Mutating a nanobody against a DUF2849 domain protein

The target is a DUF2849 domain-containing protein from Hyphomicrobiales: MKVLTANRLKDGEVVYYNHAEGWTPTFAGASIARDTETVETLQKTGAAAAARNEVVDVNLIDVMHDGDDIKPLRLREIIRASGPTTHPQFAR

The starting nanobody, numbered sequentially along its chain: QVQLQESGGGLVQAGGSLRLSCAASGQTSSLFEMGWFRQAPGKEREFVALIQRHFDSEYYADSVQGRFTISRDNAETTVYLQMNSLKPEDTAVYYCAASDFFGGRPEEYYDYWGQGTQVTVSS

The predicted pose of the binder on its target:
Amino acid sequence: MKVLTANRLKDGEVVYYNHAEGWTPTFAGASIARDTETVETLQKTGAAAAARNEVVDVNLIDVMHDGDDIKPLRLREIIRASGPTTHPQFAR
Amino acid sequence: QVQLQESGGGLVQAGGSLRLSCAASGQTSSLFEMGWFRQAPGKEREFVALIQRHFDSEYYADSVQGRFTISRDNAETTVYLQMNSLKPEDTAVYYCAASDFFGGRPEEYYDYWGQGTQVTVSS
């Protein structure tokens, strides 16, 4: 299972892609790709956003079940999703 | 390449209904998002509705929310726009558009376009 993440160019904020709302600062709101075609669509989506100068450091990260919740597989992505934000009204 | 062909436009009285169709041909297996835009005389082309193949998601412009329904027939790679409760301000050329990624509402995110079909709503 994969999630699309990047850094927003204008403020450096860590963002996650949601198919309904676009780039969102919360990991919990991220759309989860469960098949190869959806992963490829997210890859193209991230590349197009980078080409439009909306985001940088586009990456697909692995995620896993944590009970009813989803969390990043790798520690660096767990820290990145829960670290300080430039928008303190959004808890990570 | 992908080619898009709209059909179903015409003249209808206010309050009436009309159904537009968009048939896609060519390498359609790469299409993940299809949508409708419209251009009234003297105005810029504006977003109407889109449907995404993944997540079974549909989005509408505020001006058509609750009156228009976008749908698709995956067997024929055809997208439909059901337009109910039509108003004279819905008069425009309607364009089908498609993309191979999640683009959303801006028209610059769509790589493939049809030639348009005229919808005229009389008062």

All structures and binding outcomes here were estimated computationally, and none was measured.

1. With F changed to L at position 101, in the binder's CDR3, the nanobody was predicted to bind more loosely than the starting design. Neither could be placed reliably on the target, so there were no contacts to explain the difference. The start remained the incumbent.

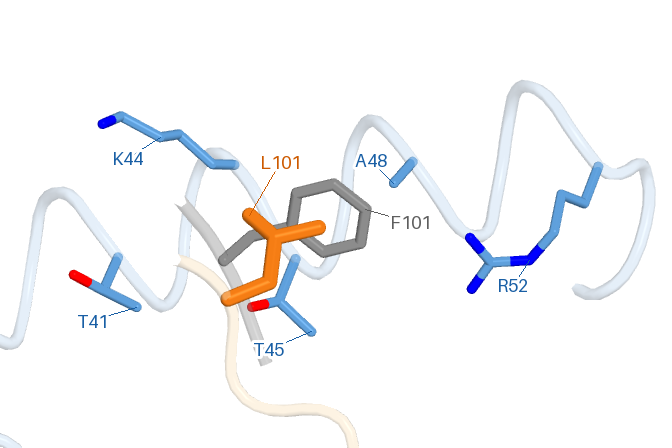
F to L at position 101 near target K44, T45 and A48, with the old side chain gray, the new one orange and the target's residues blue. Dashes in these pictures mark polar contacts in a single prediction; the text follows the consensus of the predictions, so the two can differ.

2. The next mutant combined F to Y at position 101 with Y to D at position 109, both in CDR3, and predicted binding worsened. Again no dependable pose emerged, and the effects of the two mutations could not be separated.

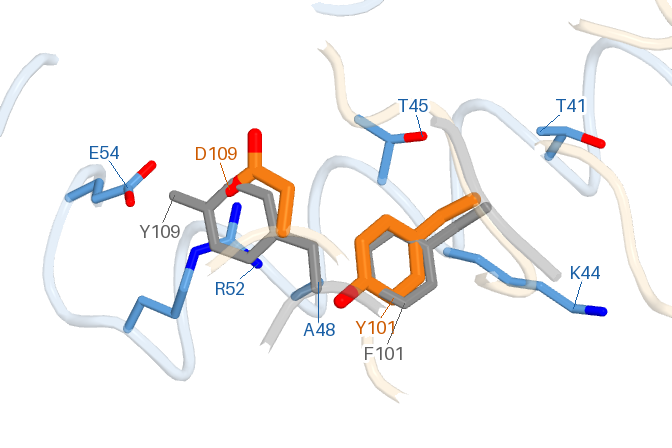
F to Y at position 101 and Y to D at position 109, with target K44, T45, A48, R52 and E54.

3. The binder bearing Y to E at position 109 was expected to stick less well than the incumbent. An aromatic ring had given way to an acid, but with the binding mode still unresolved, the cost could not be traced to any contact.

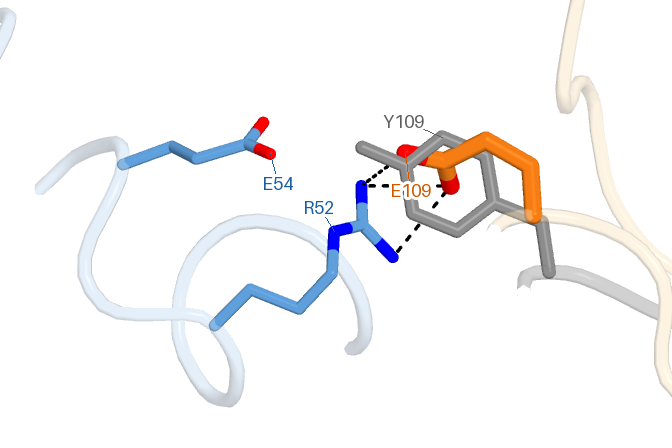
Y to E at position 109, with target R52 and E54.

4. The mutant with F to L at position 102, in CDR3, performed better than the incumbent in the prediction. A credible pose appeared, with L102 against target Y17, T41 and T45 and its backbone hydrogen-bonded to T45. Leucine may fit this spot between a strand and a helix more easily than a bulky, flat ring. This mutant became the incumbent.

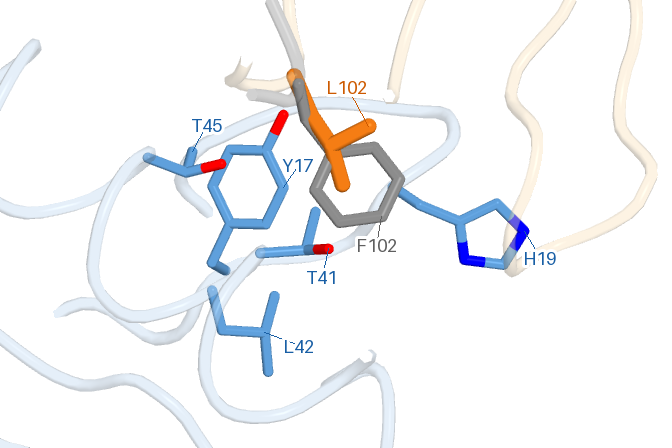
F to L at position 102, with target Y17, H19, T41, L42 and T45.

5. With F to L at position 101, now on the L102 background, modelled binding was far looser. F101 had lain along the target's helical K44, T45 and A48, and with leucine the complex lost its defined pose. The ring probably covered that surface in a way the smaller, branched side chain could not.

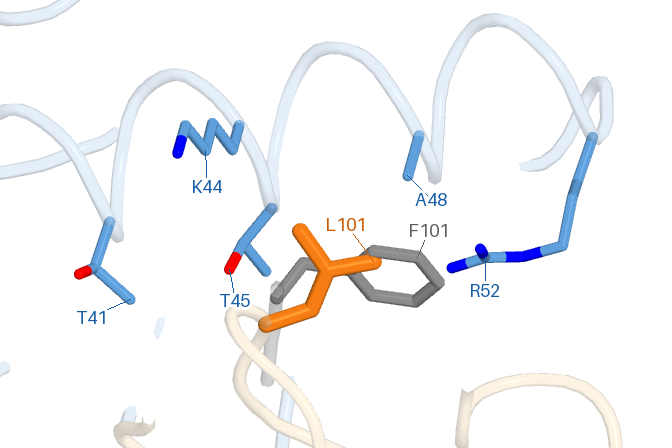
F to L at position 101, with target T41, K44, T45, A48 and R52.

6. When F to Y at position 101 was paired with G to L at position 104, predicted binding improved. Y101 kept the contacts with target K44, T45 and A48 and also reached R52, making a hydrogen bond. L104 rested on target A20 and E21, where glycine had made no lasting contact. Elsewhere, binder H54 lost its hydrogen bond and packing with target T41. Either mutation could have supplied the gain, and both were carried forward.

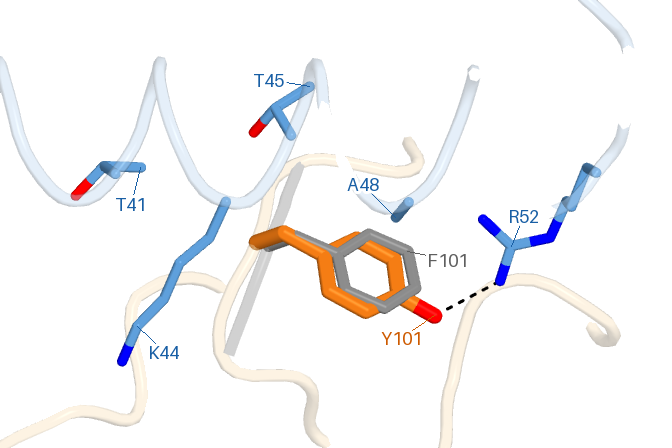
F to Y at position 101, with target K44, T45, A48 and R52.

7. The binder carrying G to P at position 103, in CDR3, was predicted to hold the target less well than the incumbent. Glycine had only grazed target Y17, and proline made no persistent contact. Binder Y59 gained a hydrogen bond to target H19, while binder F32 came away from target E40. Proline may have restricted a turn that needed glycine's freedom.

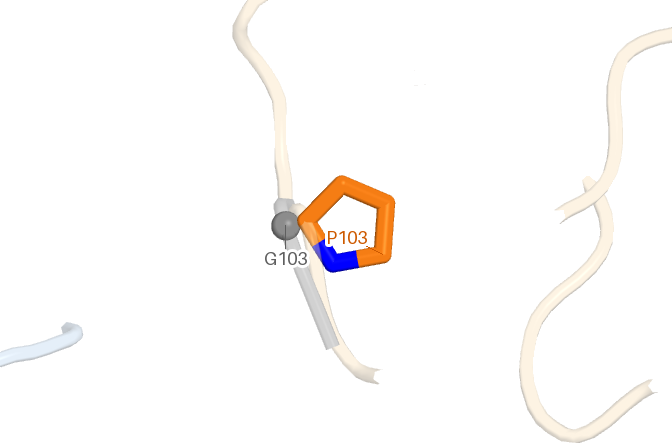
G to P at position 103, with no target residue close enough to be drawn.

8. The mutant with L to I at position 104 fared worse than the incumbent in the calculation. Isoleucine retained target A20 and E21 and added H19, but binder F32 again lost target E40. Branching next to the backbone might have nudged the loop, though the contacts gave no clear explanation.

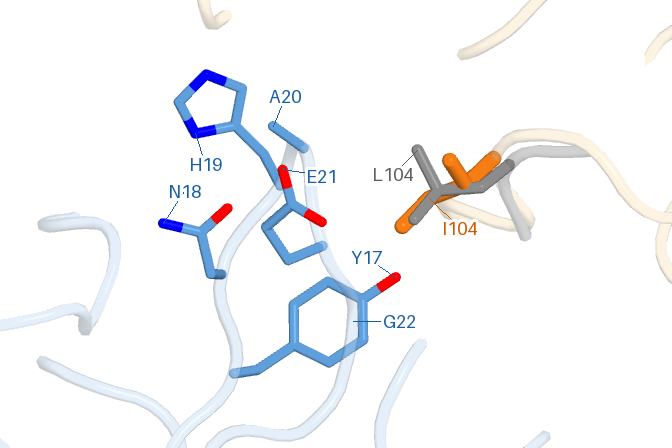
L to I at position 104, with target H19, A20 and E21.

9. Once F was changed to S at position 55, in CDR2, predicted binding became much weaker. F55 had nestled among target H19, S31 and T38, and the mutant had no reliable pose. Serine presumably left most of that space empty.

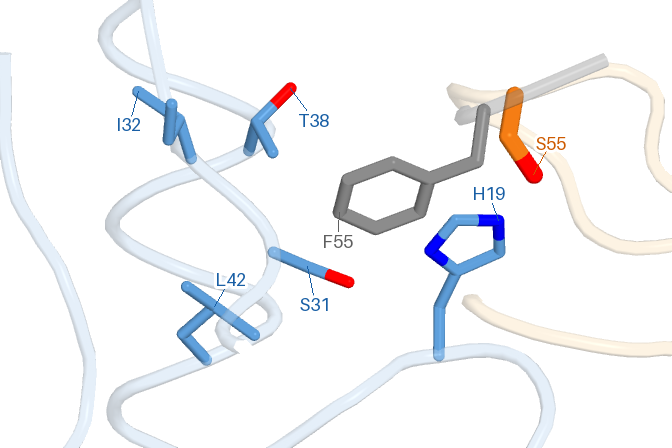
F to S at position 55, laid onto the incumbent's pose, with target H19, S31, I32, T38 and L42.

10. For F to E at position 55, computed binding also worsened sharply, and the pose was again lost. Glutamate is longer than serine, but it would put a charge where the phenyl ring had been tucked against the target, probably at a cost in desolvation.

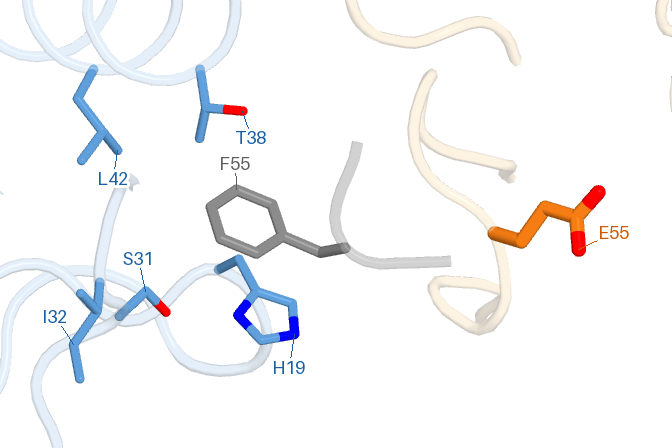
F to E at position 55, laid onto the incumbent's pose, with target H19, S31, I32, T38 and L42.

11. The binder with F to M at position 55 was expected to stick far less well than the incumbent, and it too could not be placed with confidence. Methionine is hydrophobic and fairly large, so greasiness alone was apparently not enough. Together, the three replacements suggested that the site favored the ring's flat, rigid shape.

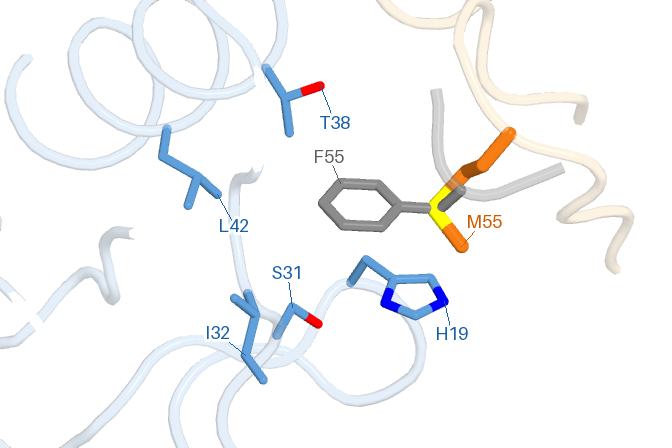
F to M at position 55, laid onto the incumbent's pose, with target H19, S31, I32, T38 and L42.

12. The mutant with Y to G at position 101 performed far worse than the incumbent in the prediction. Removing the side chain took away what had covered target K44, T45 and A48 and bonded to R52, and no convincing pose remained. Like leucine earlier, glycine pointed to a need for an aromatic ring here.

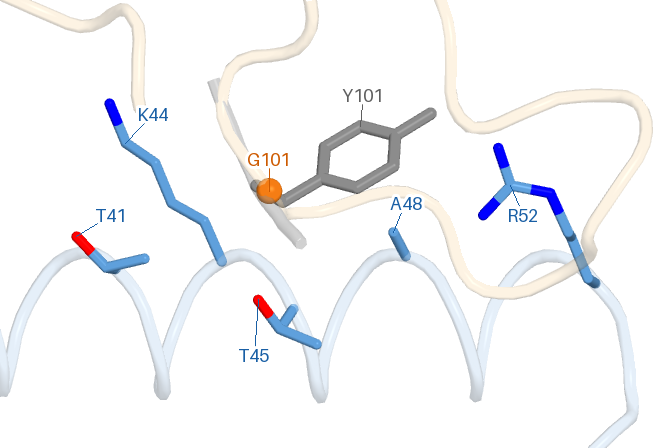
Y to G at position 101, laid onto the incumbent's pose, with target K44, T45, A48 and R52.

13. With H changed to G at position 54, in CDR2, the binder was predicted to bind far more tightly. Histidine had leaned on target E37 and T38, whereas glycine hydrogen-bonded to E37 through its backbone. Binder F32 and R53 also came against E37, and binder S30 gained a hydrogen bond to target K44. The histidine had probably been in the way, and its removal seemed to let CDR1 and CDR2 settle onto the helix. This mutant became the incumbent.

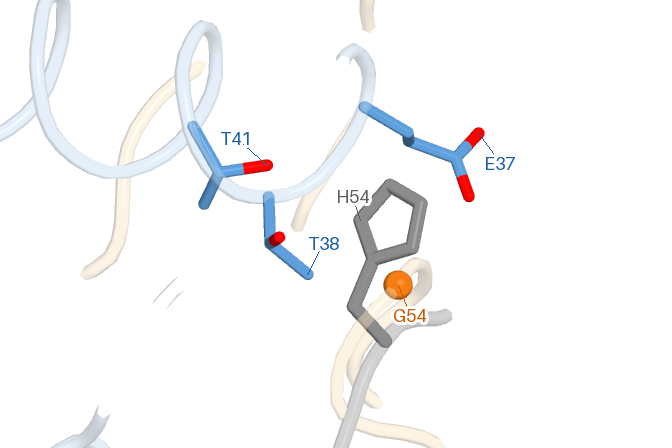
H to G at position 54, with target E37, T38 and T41.

14. When S to D at position 57, in CDR2, came together with L to R at position 102, modelled binding worsened greatly. S57 had hydrogen-bonded to target H19, and L102 had sat against target Y17, H19 and T41 with a backbone bond to T45. The mutant had no trustworthy pose. A long, charged arginine seemed ill suited to leucine's niche, but the aspartate could also have been responsible.

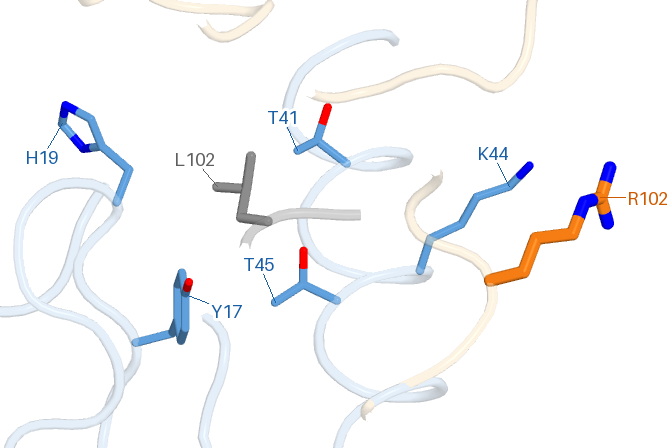
L to R at position 102, laid onto the incumbent's pose, with target Y17, H19, T41, K44 and T45.

15. The binder bearing D to P at position 100 and D to Q at position 111, both in CDR3, was predicted to stick less well than the incumbent. D100 had formed a salt bridge with target K44, which proline merely brushed, and binder Y109 lost its packing against target E54. Position 111 made no sustained contact in either form. The lost charge pair was the likelier cause, although neither mutation was tested alone.

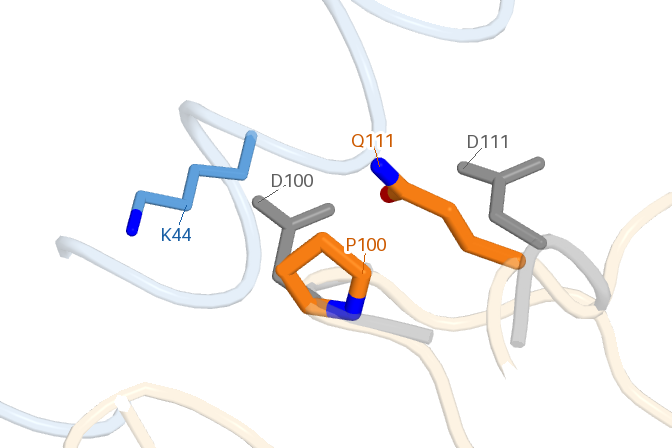
D to P at position 100 and D to Q at position 111, with target K44.

16. The mutant with Y to I at position 109 did far worse than the incumbent in the model. Y109 had lain against target R52 and E54 and hydrogen-bonded to E54, while isoleucine held on to neither. Binder F32 picked up target K44, but F32 lost E37, G54 lost its backbone bond to E37, and D100 no longer packed against K44. Tyrosine's reach and hydroxyl apparently steadied the wider interface, which would also fit the earlier setback with glutamate.

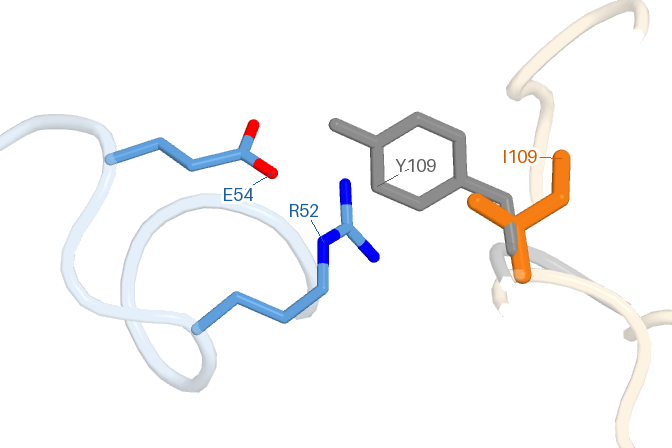
Y to I at position 109, with target R52 and E54.

17. With R changed to I at position 105, in CDR3, predicted binding was looser. Arginine had made only glancing contact with target A20, and isoleucine made none that lasted. So small a change in contacts did not explain the result.

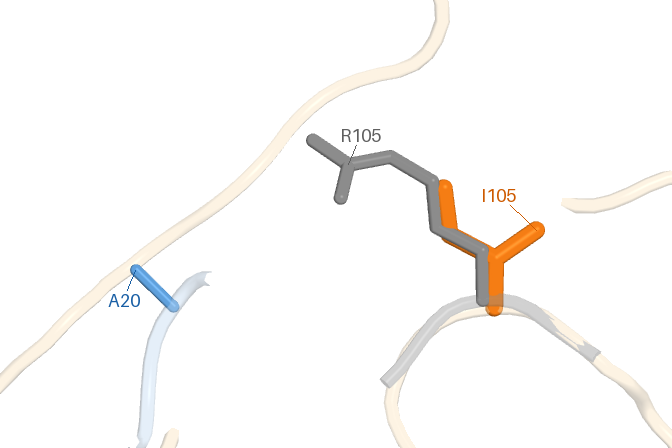
R to I at position 105, with target A20.

The best design overall was mutant 13, carrying H to G at position 54, F to Y at 101, F to L at 102 and G to L at 104. It was predicted to bind far better than the start, with a moderately confident interface.

Its sequence: QVQLQESGGGLVQAGGSLRLSCAASGQTSSLFEMGWFRQAPGKEREFVALIQRGFDSEYYADSVQGRFTISRDNAETTVYLQMNSLKPEDTAVYYCAASDYLGLRPEEYYDYWGQGTQVTVSS

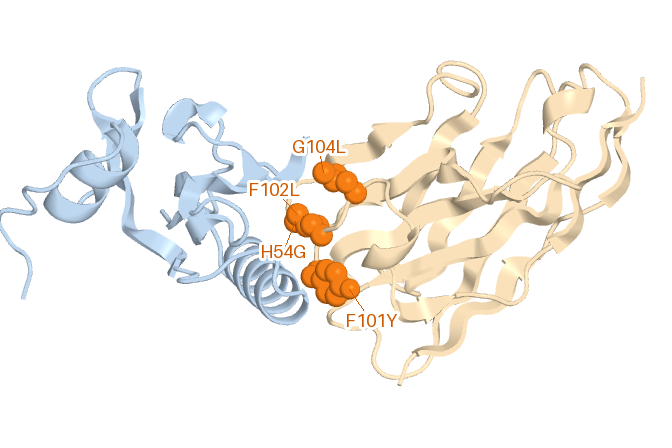
The whole final complex, with the target pale blue, the binder pale orange and the side chains that differ from the start as orange spheres.

Against this target, the predictions favored a binder that covers the helical face from E37 to R52 and the neighboring stretch from Y17 to E21. Three aromatic binder residues carried much of the interface: phenylalanine at 55 among target H19, S31, T38, T41 and L42; tyrosine at 101 along K44, T45 and A48, bonding to R52; and tyrosine at 109 against R52 and E54. Leucine suited 102, beside target Y17, H19 and T41, and was preferred to isoleucine at 104. Glycine at 54 let the backbone bond to target E37. Polar contacts completed the modelled site, with binder D100 and R53 forming salt bridges to target K44 and E37, and binder Q52 and S57 hydrogen-bonding to target H19.

The predictions disfavored giving up any of the three rings, even for another hydrophobic side chain, as well as histidine at 54, proline at 103 and isoleucine at 105. They also argued against new charges at 57 and 102 and against losing the acid at 100, though that evidence came only from paired mutations.